Researcher: The target is a cupin domain-containing protein from Microbacteriaceae, possibly just one domain of it, and the binder is an antibody Fv.

Target: MTELNSHLLDIATAELAPSPAPARIVSGDPTCKEKVIVDTGSLEIGVWEVTPGVFDSVKHDIGEVVQFVSGAGRIEHPDGTVSPIAAGVVVEFLPGWTGTWYIEETTRKLYTIYKTAPAQA

Starting Fv: VH: EVQLQQSGPGLVKPSQTLSLTCAISGDSVSNPFTYWNWIRQSPSRGLEWLGRTLLFLGVVNDYAVSVKSRITINPDTSKNQFSLQLNSVTPEDTAVYYCARDSLIETKTIYLYVLDVWGQGTMVTVSS VL: QAVVTQPASVSGSPGQSITISCTGTSSDIGAGSYISWYQQHPGKAPKLIIYENSERASGISYRFSGSKSGNTASLTISGLQAEDEANYYCSSFYNERSFGGGTKVTVL

Predicted starting complex, target first:
Amino acid sequence: MTELNSHLLDIATAELAPSPAPARIVSGDPTCKEKVIVDTGSLEIGVWEVTPGVFDSVKHDIGEVVQFVSGAGRIEHPDGTVSPIAAGVVVEFLPGWTGTWYIEETTRKLYTIYKTAPAQA
Amino acid sequence: EVQLQQSGPGLVKPSQTLSLTCAISGDSVSNPFTYWNWIRQSPSRGLEWLGRTLLFLGVVNDYAVSVKSRITINPDTSKNQFSLQLNSVTPEDTAVYYCARDSLIETKTIYLYVLDVWGQGTMVTVSS
Amino acid sequence: QAVVTQPASVSGSPGQSITISCTGTSSDIGAGSYISWYQQHPGKAPKLIIYENSERASGISYRFSGSKSGNTASLTISGLQAEDEANYYCSSFYNERSFGGGTKVTVL
Repeated sequence: MTELNSHLLDIATAELAPSPAPARIVSGDPTCKEKVIVDTGSLEIGVWEVTPGVFDSVKHDIGEVVQFVSGAGRIEHPDGTVSPIAAGVVVEFLPGWTGTWYIEETTRKLYTIYKTAPAQA
Repeated sequence: EVQLQQSGPGLVKPSQTLSLTCAISGDSVSNPFTYWNWIRQSPSRGLEWLGRTLLFLGVVNDYAVSVKSRITINPDTSKNQFSLQLNSVTPEDTAVYYCARDSLIETKTIYLYVLDVWGQGTMVTVSS
Repeated sequence: QAVVTQPASVSGSPGQSITISCTGTSSDIGAGSYISWYQQHPGKAPKLIIYENSERASGISYRFSGSKSGNTASLTISGLQAEDEANYYCSSFYNERSFGGGTKVTVL
């Protein structure tokens, strides 16, 4: 029987599976876990978690919207502005974004990755 | 009150290494919300950012592309200072060198780093 | 590479207002960037006067104001005084910090 809808009832405590560590680690030894909720090929929604460390990140031909569920740290953007990492914070990464994540405490996010929208944004 | 006090030789021979030190009082080189910068100034190039260092679970360095192959910036937590080393200098490296603090500031709308405290400057001449 | 351009000099009489421009020479650099301004008297280190395009640093006179529109930031000094005679630098950050070439302000 095929389920009609995807769901995850408690993203704060959901059990996640190991996923690849960040590709470019600057400091520390961060490790990652994730659970994909929705994947249509052009849209992916999931939960991701990382342990303390510093790593560089690039969004090639995708955009990402993140809501942080828990954790502490910051994200440094290429224009020198900084987004804090804390529960309830939302950050958008436009396609082509590069920047650095500073993870102070194990951090969990709800993420949405997209390829086609919002091109006009 | 945060103060930055620079030291180091004012004359360096070509092909040698330029070495400067910036001592910090009123703050810590290990402050995880603060980058420690080196910037230089010459008549031909004006103000030129060289790079910065931050301690966050280890050393995080950013270097200007123009000097990346020759520059090293090191924090020293035991002395509460940070250093600049610039290898293989030429007369074009003659400048006044500044250290500067780049503090994370929360405004009503954003967070950003601001160069808010500067050292007194050190004139370094590269000549035979 | 962020490149910001300033006029070489600006002059004014005591009590007047002057404006110094700072223009990104690349459209990619001017949009969305946050500009800071520094004052430098001869023989002294630069001193932060404006950050975040328009925010005055601690202890800076209200006579100094900043703004930004598109690729151009402006520093305005009102009520010009002899002590305002100095070099003024704008700065932007995009992966690296860049400084303008500086503007010498002369008080006539």

Where is the site?

Modeller: Mostly on strands, taking in V54, R74, E76, T81, V82, P84, Y102 and E104, with loop residues V26, S27, P78 and D79. Target residues have no prefix, H: and L: mark the antibody's heavy and light chains, and numbering is sequential along each chain. Every structure and every shift in binding here is a computed prediction, unconfirmed by measurement.

Researcher: The opening round combines H:L54S and H:Y111L. What happens?

Modeller: The pair is predicted to be severely damaging. In the parent sequence, our best design so far, H:L54 in CDR-H2 rests against Y102, while H:Y111 in CDR-H3 covers V82 and P84 and shares a backbone hydrogen bond with V82. Both side chains shrink, which may cost nonpolar contact, but the variant has no reliable pose to inspect.

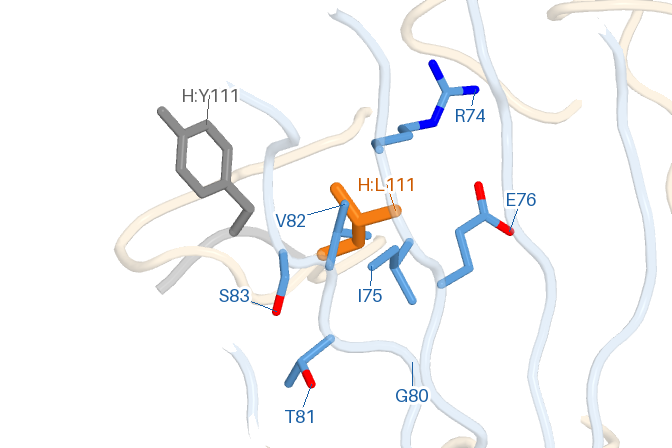
H:Y111L near target E76, T81 and V82, with the variant laid onto the earlier pose, the old side chain gray, the new one orange and target residues blue. The close-ups each come from a single predicted structure, whose polar contacts are dashed; the text follows the consensus of the predictions, so the two can differ.

Researcher: What about H:Y111W with L:N95L?

Modeller: This is computed to be favorable, and both enter the parent sequence. H:W111 keeps the contacts with V82 and P84, offering them a broader ring. In CDR-L3, L:L95 retains the backbone hydrogen bond to P78 and adds side-chain packing there. More nonpolar surface plausibly suits valine and proline, though either change could be responsible.

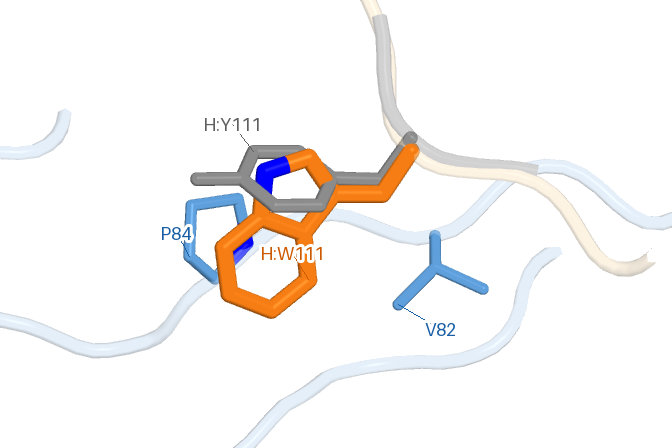
H:Y111W beside target V82 and P84.

Researcher: And H:Y35F together with H:G58V?

Modeller: They are predicted to be very damaging. Without its hydroxyl, H:F35 in CDR-H1 cannot make the tyrosine's hydrogen bonds to E76 and Y102, and hardly reaches either. H:V58 leans on S27, but the backbone hydrogen bonds to S27 from H:F56, H:L57 and H:G58 all disappear. Perhaps this stretch of CDR-H2 cannot keep its shape with a branched side chain replacing glycine.

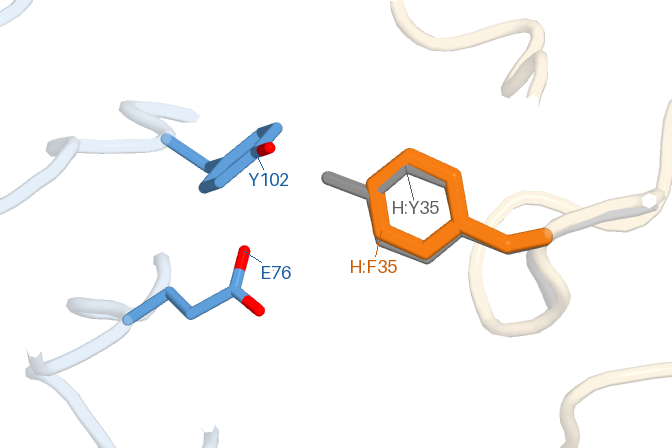
H:Y35F with target E76 and Y102.

Researcher: How does a round with H:P32R and H:Y113L go?

Modeller: The computed result is unfavorable. H:R32 in CDR-H1 keeps the backbone hydrogen bond to R74 and gains a salt bridge with E104. In CDR-H3, however, leucine gives up H:Y113's hydrogen bonds to R74 and E76 and its packing on E76 and V82. Those losses seem to outweigh the new charge pair.

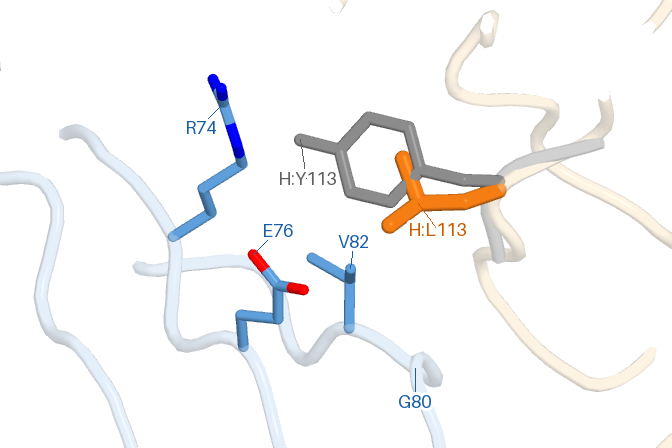
H:Y113L among target R74, E76, G80 and V82.

Researcher: Take L:F93R on its own.

Modeller: It is predicted to be damaging. The arginine lies against G80, as the phenylalanine does, and forms a salt bridge with E76. Meanwhile H:Y113 loses its hydrogen bond to E76, H:Y35 stops packing there, and H:V60 leaves Y102. The new charge apparently competes with the glutamate's existing partners.

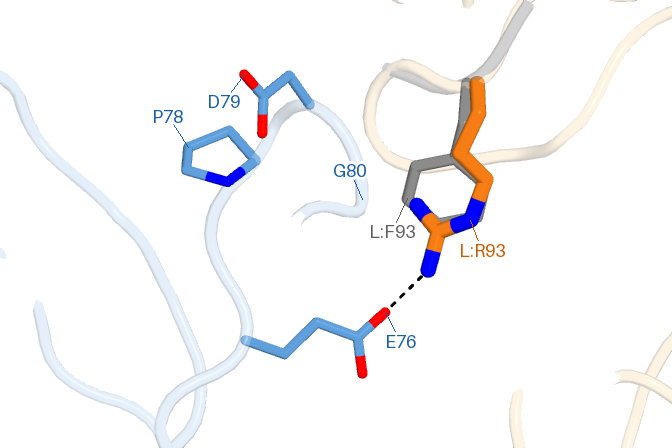
L:F93R near target E76, P78, D79 and G80.

Researcher: Suppose CDR-H2 receives H:L54F, H:F56L, H:L57I and H:G58K.

Modeller: That set is computed to be strongly unfavorable, with no trustworthy placement on the target. The parent loop touches Y102 through H:L54, P52 through H:L57, and V54, Y102, I103 and E104 through H:F56, while its backbone bonds to S27. The replacements are mostly nonpolar too, so shape may matter, but no single cause stands out.

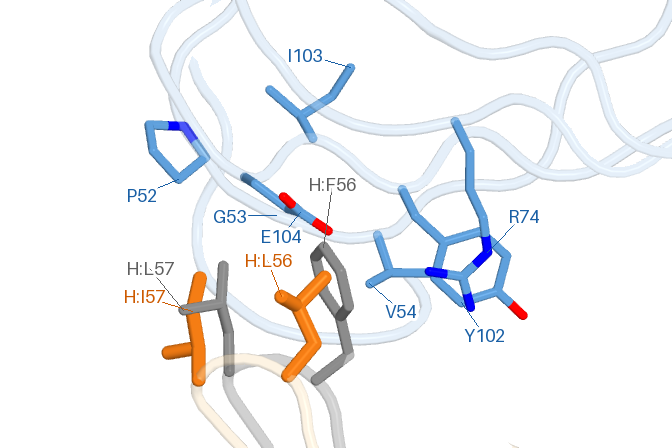
H:F56L and H:L57I near target P52, V54, Y102 and E104.

Researcher: What of H:F56G and H:G58S?

Modeller: Heavy damage is predicted, and the docking is again uncertain. Glycine removes the whole ring that spans V54 and Y102 through E104, while serine restricts the backbone at H:G58, which bonds to S27 in the parent sequence. Either could unsettle the loop.

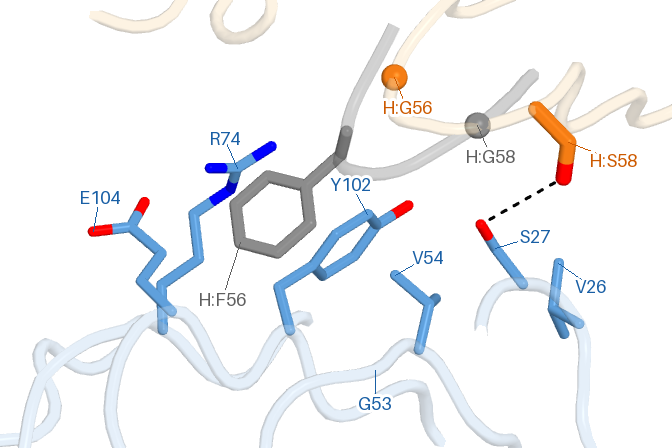
H:F56G and H:G58S near target S27, V54, Y102 and E104.

Researcher: What does H:W111N do alone?

Modeller: It is computed to be unfavorable. The Fv adopts a different pose, in which the asparagine touches S57 and hydrogen-bonds to the backbone of V58, in place of tryptophan's contacts with V82 and P84. I infer that a small polar side chain cannot hold CDR-H3 on that nonpolar patch.

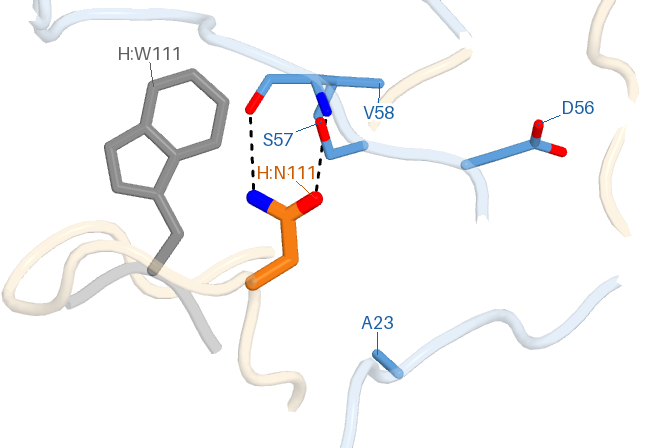
H:W111N near target D56, S57 and V58, with the old binder laid onto the new pose.

Researcher: Consider H:V29I, H:W111L, L:Y34L and L:Y94A together.

Modeller: The prediction is a very damaging round. H:I29, like the valine, makes no lasting target contact. H:L111 preserves the contacts with V82 and P84, and L:L34 in CDR-L1 still meets T81, but L:A94 only grazes P78, where tyrosine packs. Losing three aromatic rings may thin the interface, although the largely retained contacts don't fully explain so big a drop.

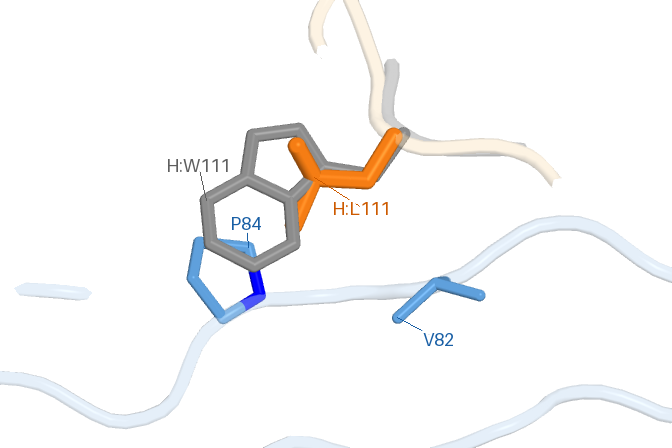
H:W111L beside target V82 and P84.

Researcher: How do H:L54E and H:F56L fare?

Modeller: They are computed to be highly unfavorable, and no dependable pose emerges. Glutamate puts a charge where leucine meets Y102, on a surface already bearing acidic E76 and E104. H:L56 also lacks the flat ring that lies across V54 and Y102. Both are plausible liabilities.

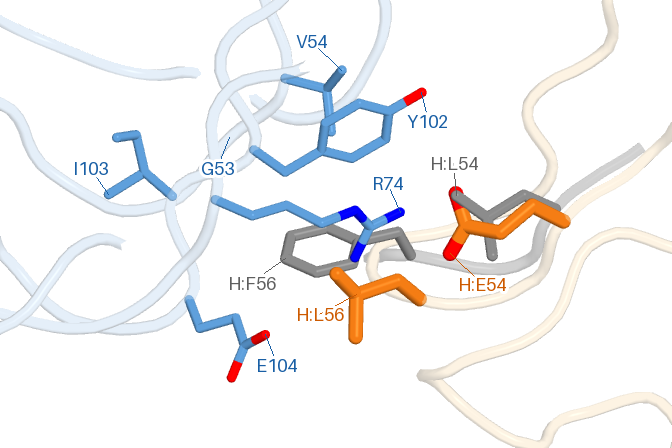
H:F56L and H:L54E near target V54, Y102, I103 and E104.

Researcher: And the single change H:F56Y?

Modeller: This one is predicted to be advantageous and joins the parent sequence. The ring stays on Y102, now also meets R74, and gains a hydrogen bond to E104, which the added hydroxyl makes a likely source of the benefit. Neighbors adjust: H:L57 moves from P52 onto V54 and Y102, and H:F33 reaches R74. The improvement comes despite losing the backbone bonds from H:F56 and H:G58 to S27 and a salt bridge between H:R52 and E76.

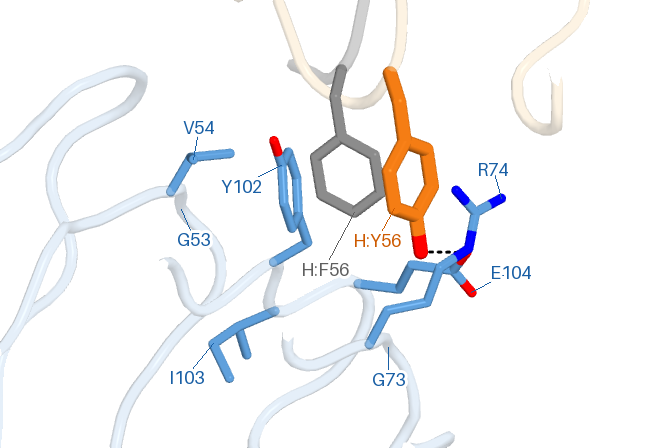
H:F56Y among target V54, R74, Y102 and E104.

Researcher: What follows from H:P32D with H:G58H?

Modeller: A strongly unfavorable result is computed. H:D32 maintains the backbone bond to R74 but brings a negative charge close to E104, probably repelling it. Histidine reaches V26, S27 and V54, where glycine only brushes S27, yet H:L57 loses its hydrogen bond to S27 and H:Y113 its bond to E76. The extra bulk may displace more useful contacts.

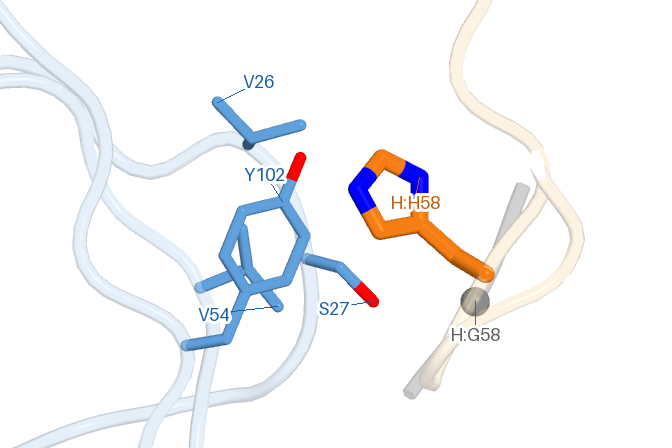
H:G58H with target V26, S27, V54 and Y102.

Researcher: Here is a round with H:F33W, H:R52N, H:Y56D and H:W111Y.

Modeller: It is predicted to be severely damaging, leaving no credible pose. In the parent sequence H:F33 rests on R74, H:R52 scarcely reaches E76, and H:W111 covers V82 and P84. Tyrosine serves at that last position in the starting design, so I suspect H:Y56D more: it swaps a ring bonded to E104 for a like charge. The four are not separated, though.

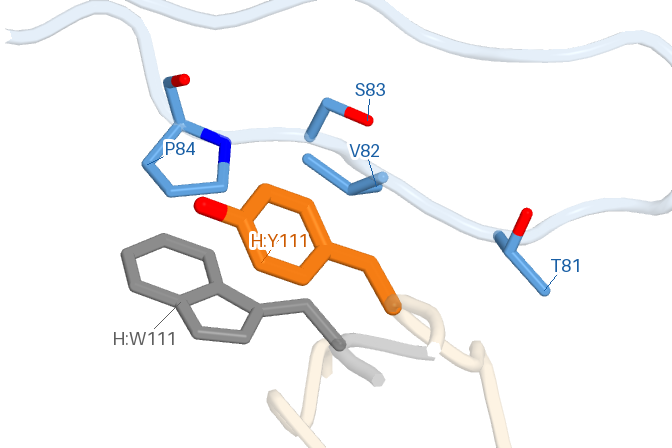
H:W111Y near target T81, V82 and P84, with the variant laid onto the earlier pose.

Researcher: What about L:Y34S and L:Y94G in the light chain?

Modeller: Together they are computed to be very unfavorable, and the complex cannot be placed with confidence. The two tyrosines lie on T81 and P78 respectively, and serine and glycine offer almost no surface in their place. This suggests that the light chain's packing matters alongside the heavy chain's.

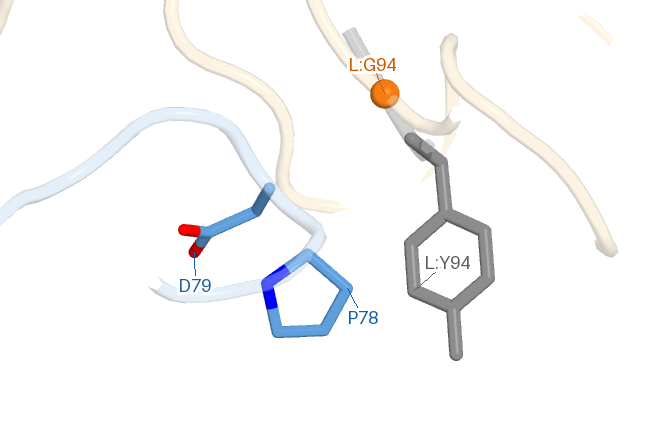
L:Y94G beside target P78 and D79.

Researcher: And H:F33Y plus L:L95F?

Modeller: The combination is predicted to be damaging. L:F95 keeps the contacts with P78 and extends to T98, but H:Y33 loses the phenylalanine's packing on R74. H:Y56 trades its E104 hydrogen bond for contacts with S27 and V54, both of which H:L57 gives up, and H:R52 regains its salt bridge with E76. CDR-H2 seems to slip toward its earlier arrangement.

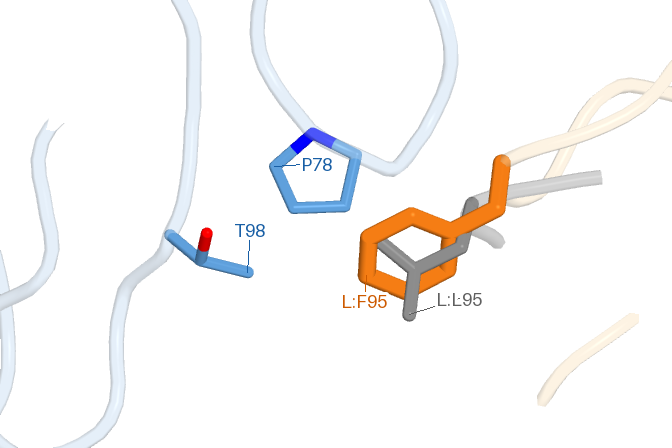
L:L95F with target P78 and T98.

Researcher: How about H:P32W, H:L57F, H:Y113R and L:Y94W?

Modeller: Unfavorable is the computed verdict. H:W32 adds packing on E104, and L:W94 reaches D79 as well as P78. But H:F57 sits on P52 and G53, abandoning leucine's bond to S27 and its contacts with V54 and Y102 through E104. H:R113 pairs with E76 while approaching positively charged R74, whereas tyrosine hydrogen-bonds to both. H:Y56 also loses its bond to E104. The larger rings apparently cannot compensate.

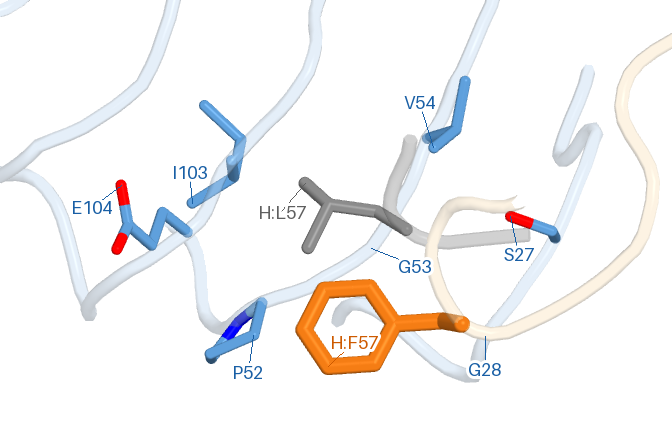
H:L57F near target P52, G53, V54 and I103.

Researcher: What comes of H:Y35K, H:K108G, H:I110V and L:A31G?

Modeller: The set is predicted to be advantageous, and all four are kept. H:K35 replaces tyrosine's hydrogen bonds to E76 and Y102 with a salt bridge to E76. H:G108 and L:G31, like their predecessors, have no persistent target contact, and H:V110 just skims V82 where isoleucine skims T81. Elsewhere, H:V60 gains packing on V26 and H:W111 on R74. The salt bridge is the most visible explanation, but the other changes could help by altering loop shape.

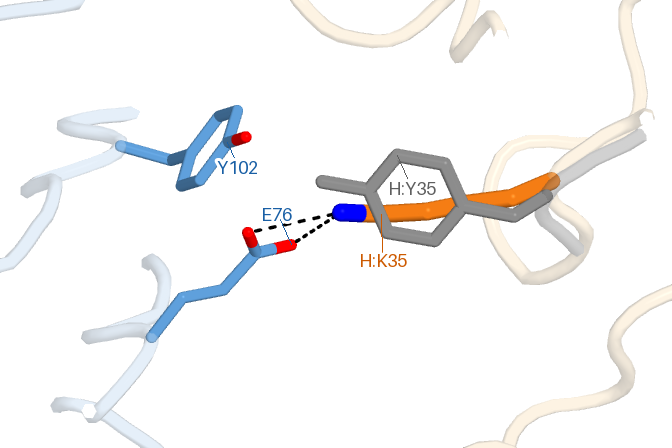
H:Y35K with target E76 and Y102.

Researcher: Which design is best overall?

Modeller: That latest one, predicted to bind far better than the start, with a confidently modelled interface. It carries H:Y35K, H:F56Y, H:K108G, H:I110V, H:Y111W, L:A31G and L:N95L.

Final Fv: VH: EVQLQQSGPGLVKPSQTLSLTCAISGDSVSNPFTKWNWIRQSPSRGLEWLGRTLLYLGVVNDYAVSVKSRITINPDTSKNQFSLQLNSVTPEDTAVYYCARDSLIETGTVWLYVLDVWGQGTMVTVSS VL: QAVVTQPASVSGSPGQSITISCTGTSSDIGGGSYISWYQQHPGKAPKLIIYENSERASGISYRFSGSKSGNTASLTISGLQAEDEANYYCSSFYLERSFGGGTKVTVL

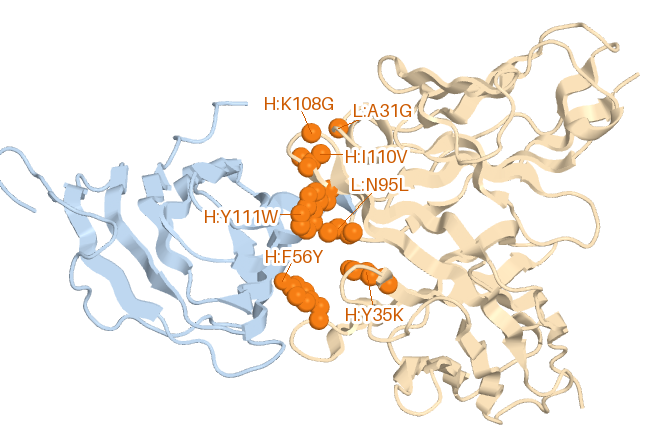
The whole final complex, with the target pale blue, the binder pale orange and side chains that differ from the start as orange spheres.

Researcher: So what does this target want from a binder?

Modeller: The predictions favor nonpolar packing around a few well-placed polar bonds. The clearest evidence, from single changes, supports tyrosine at H:56, lying on R74 and Y102 and bonding to E104, and a large nonpolar side chain at H:111 over V82 and P84, with tryptophan in the best design.

E76 appears to want polar partners, supplied by H:K35 and H:Y113. Leucines at H:54 and H:57 cover the Y102 region, and H:F33 rests on R74. In the light chain, the predictions favor rings at L:34, L:93 and L:94 and leucine at L:95, covering P78 through T81. Backbone hydrogen bonds to S27, R74, P78 and V82 complete the interface.

They disfavor shrinking those rings, placing acidic side chains near Y102 and E104, and replacing H:G58, though these lessons come mostly from combined changes. A new salt bridge is no guarantee either: designs with arginine at H:32, H:113 or L:93 each gain one, yet all are predicted to bind less well.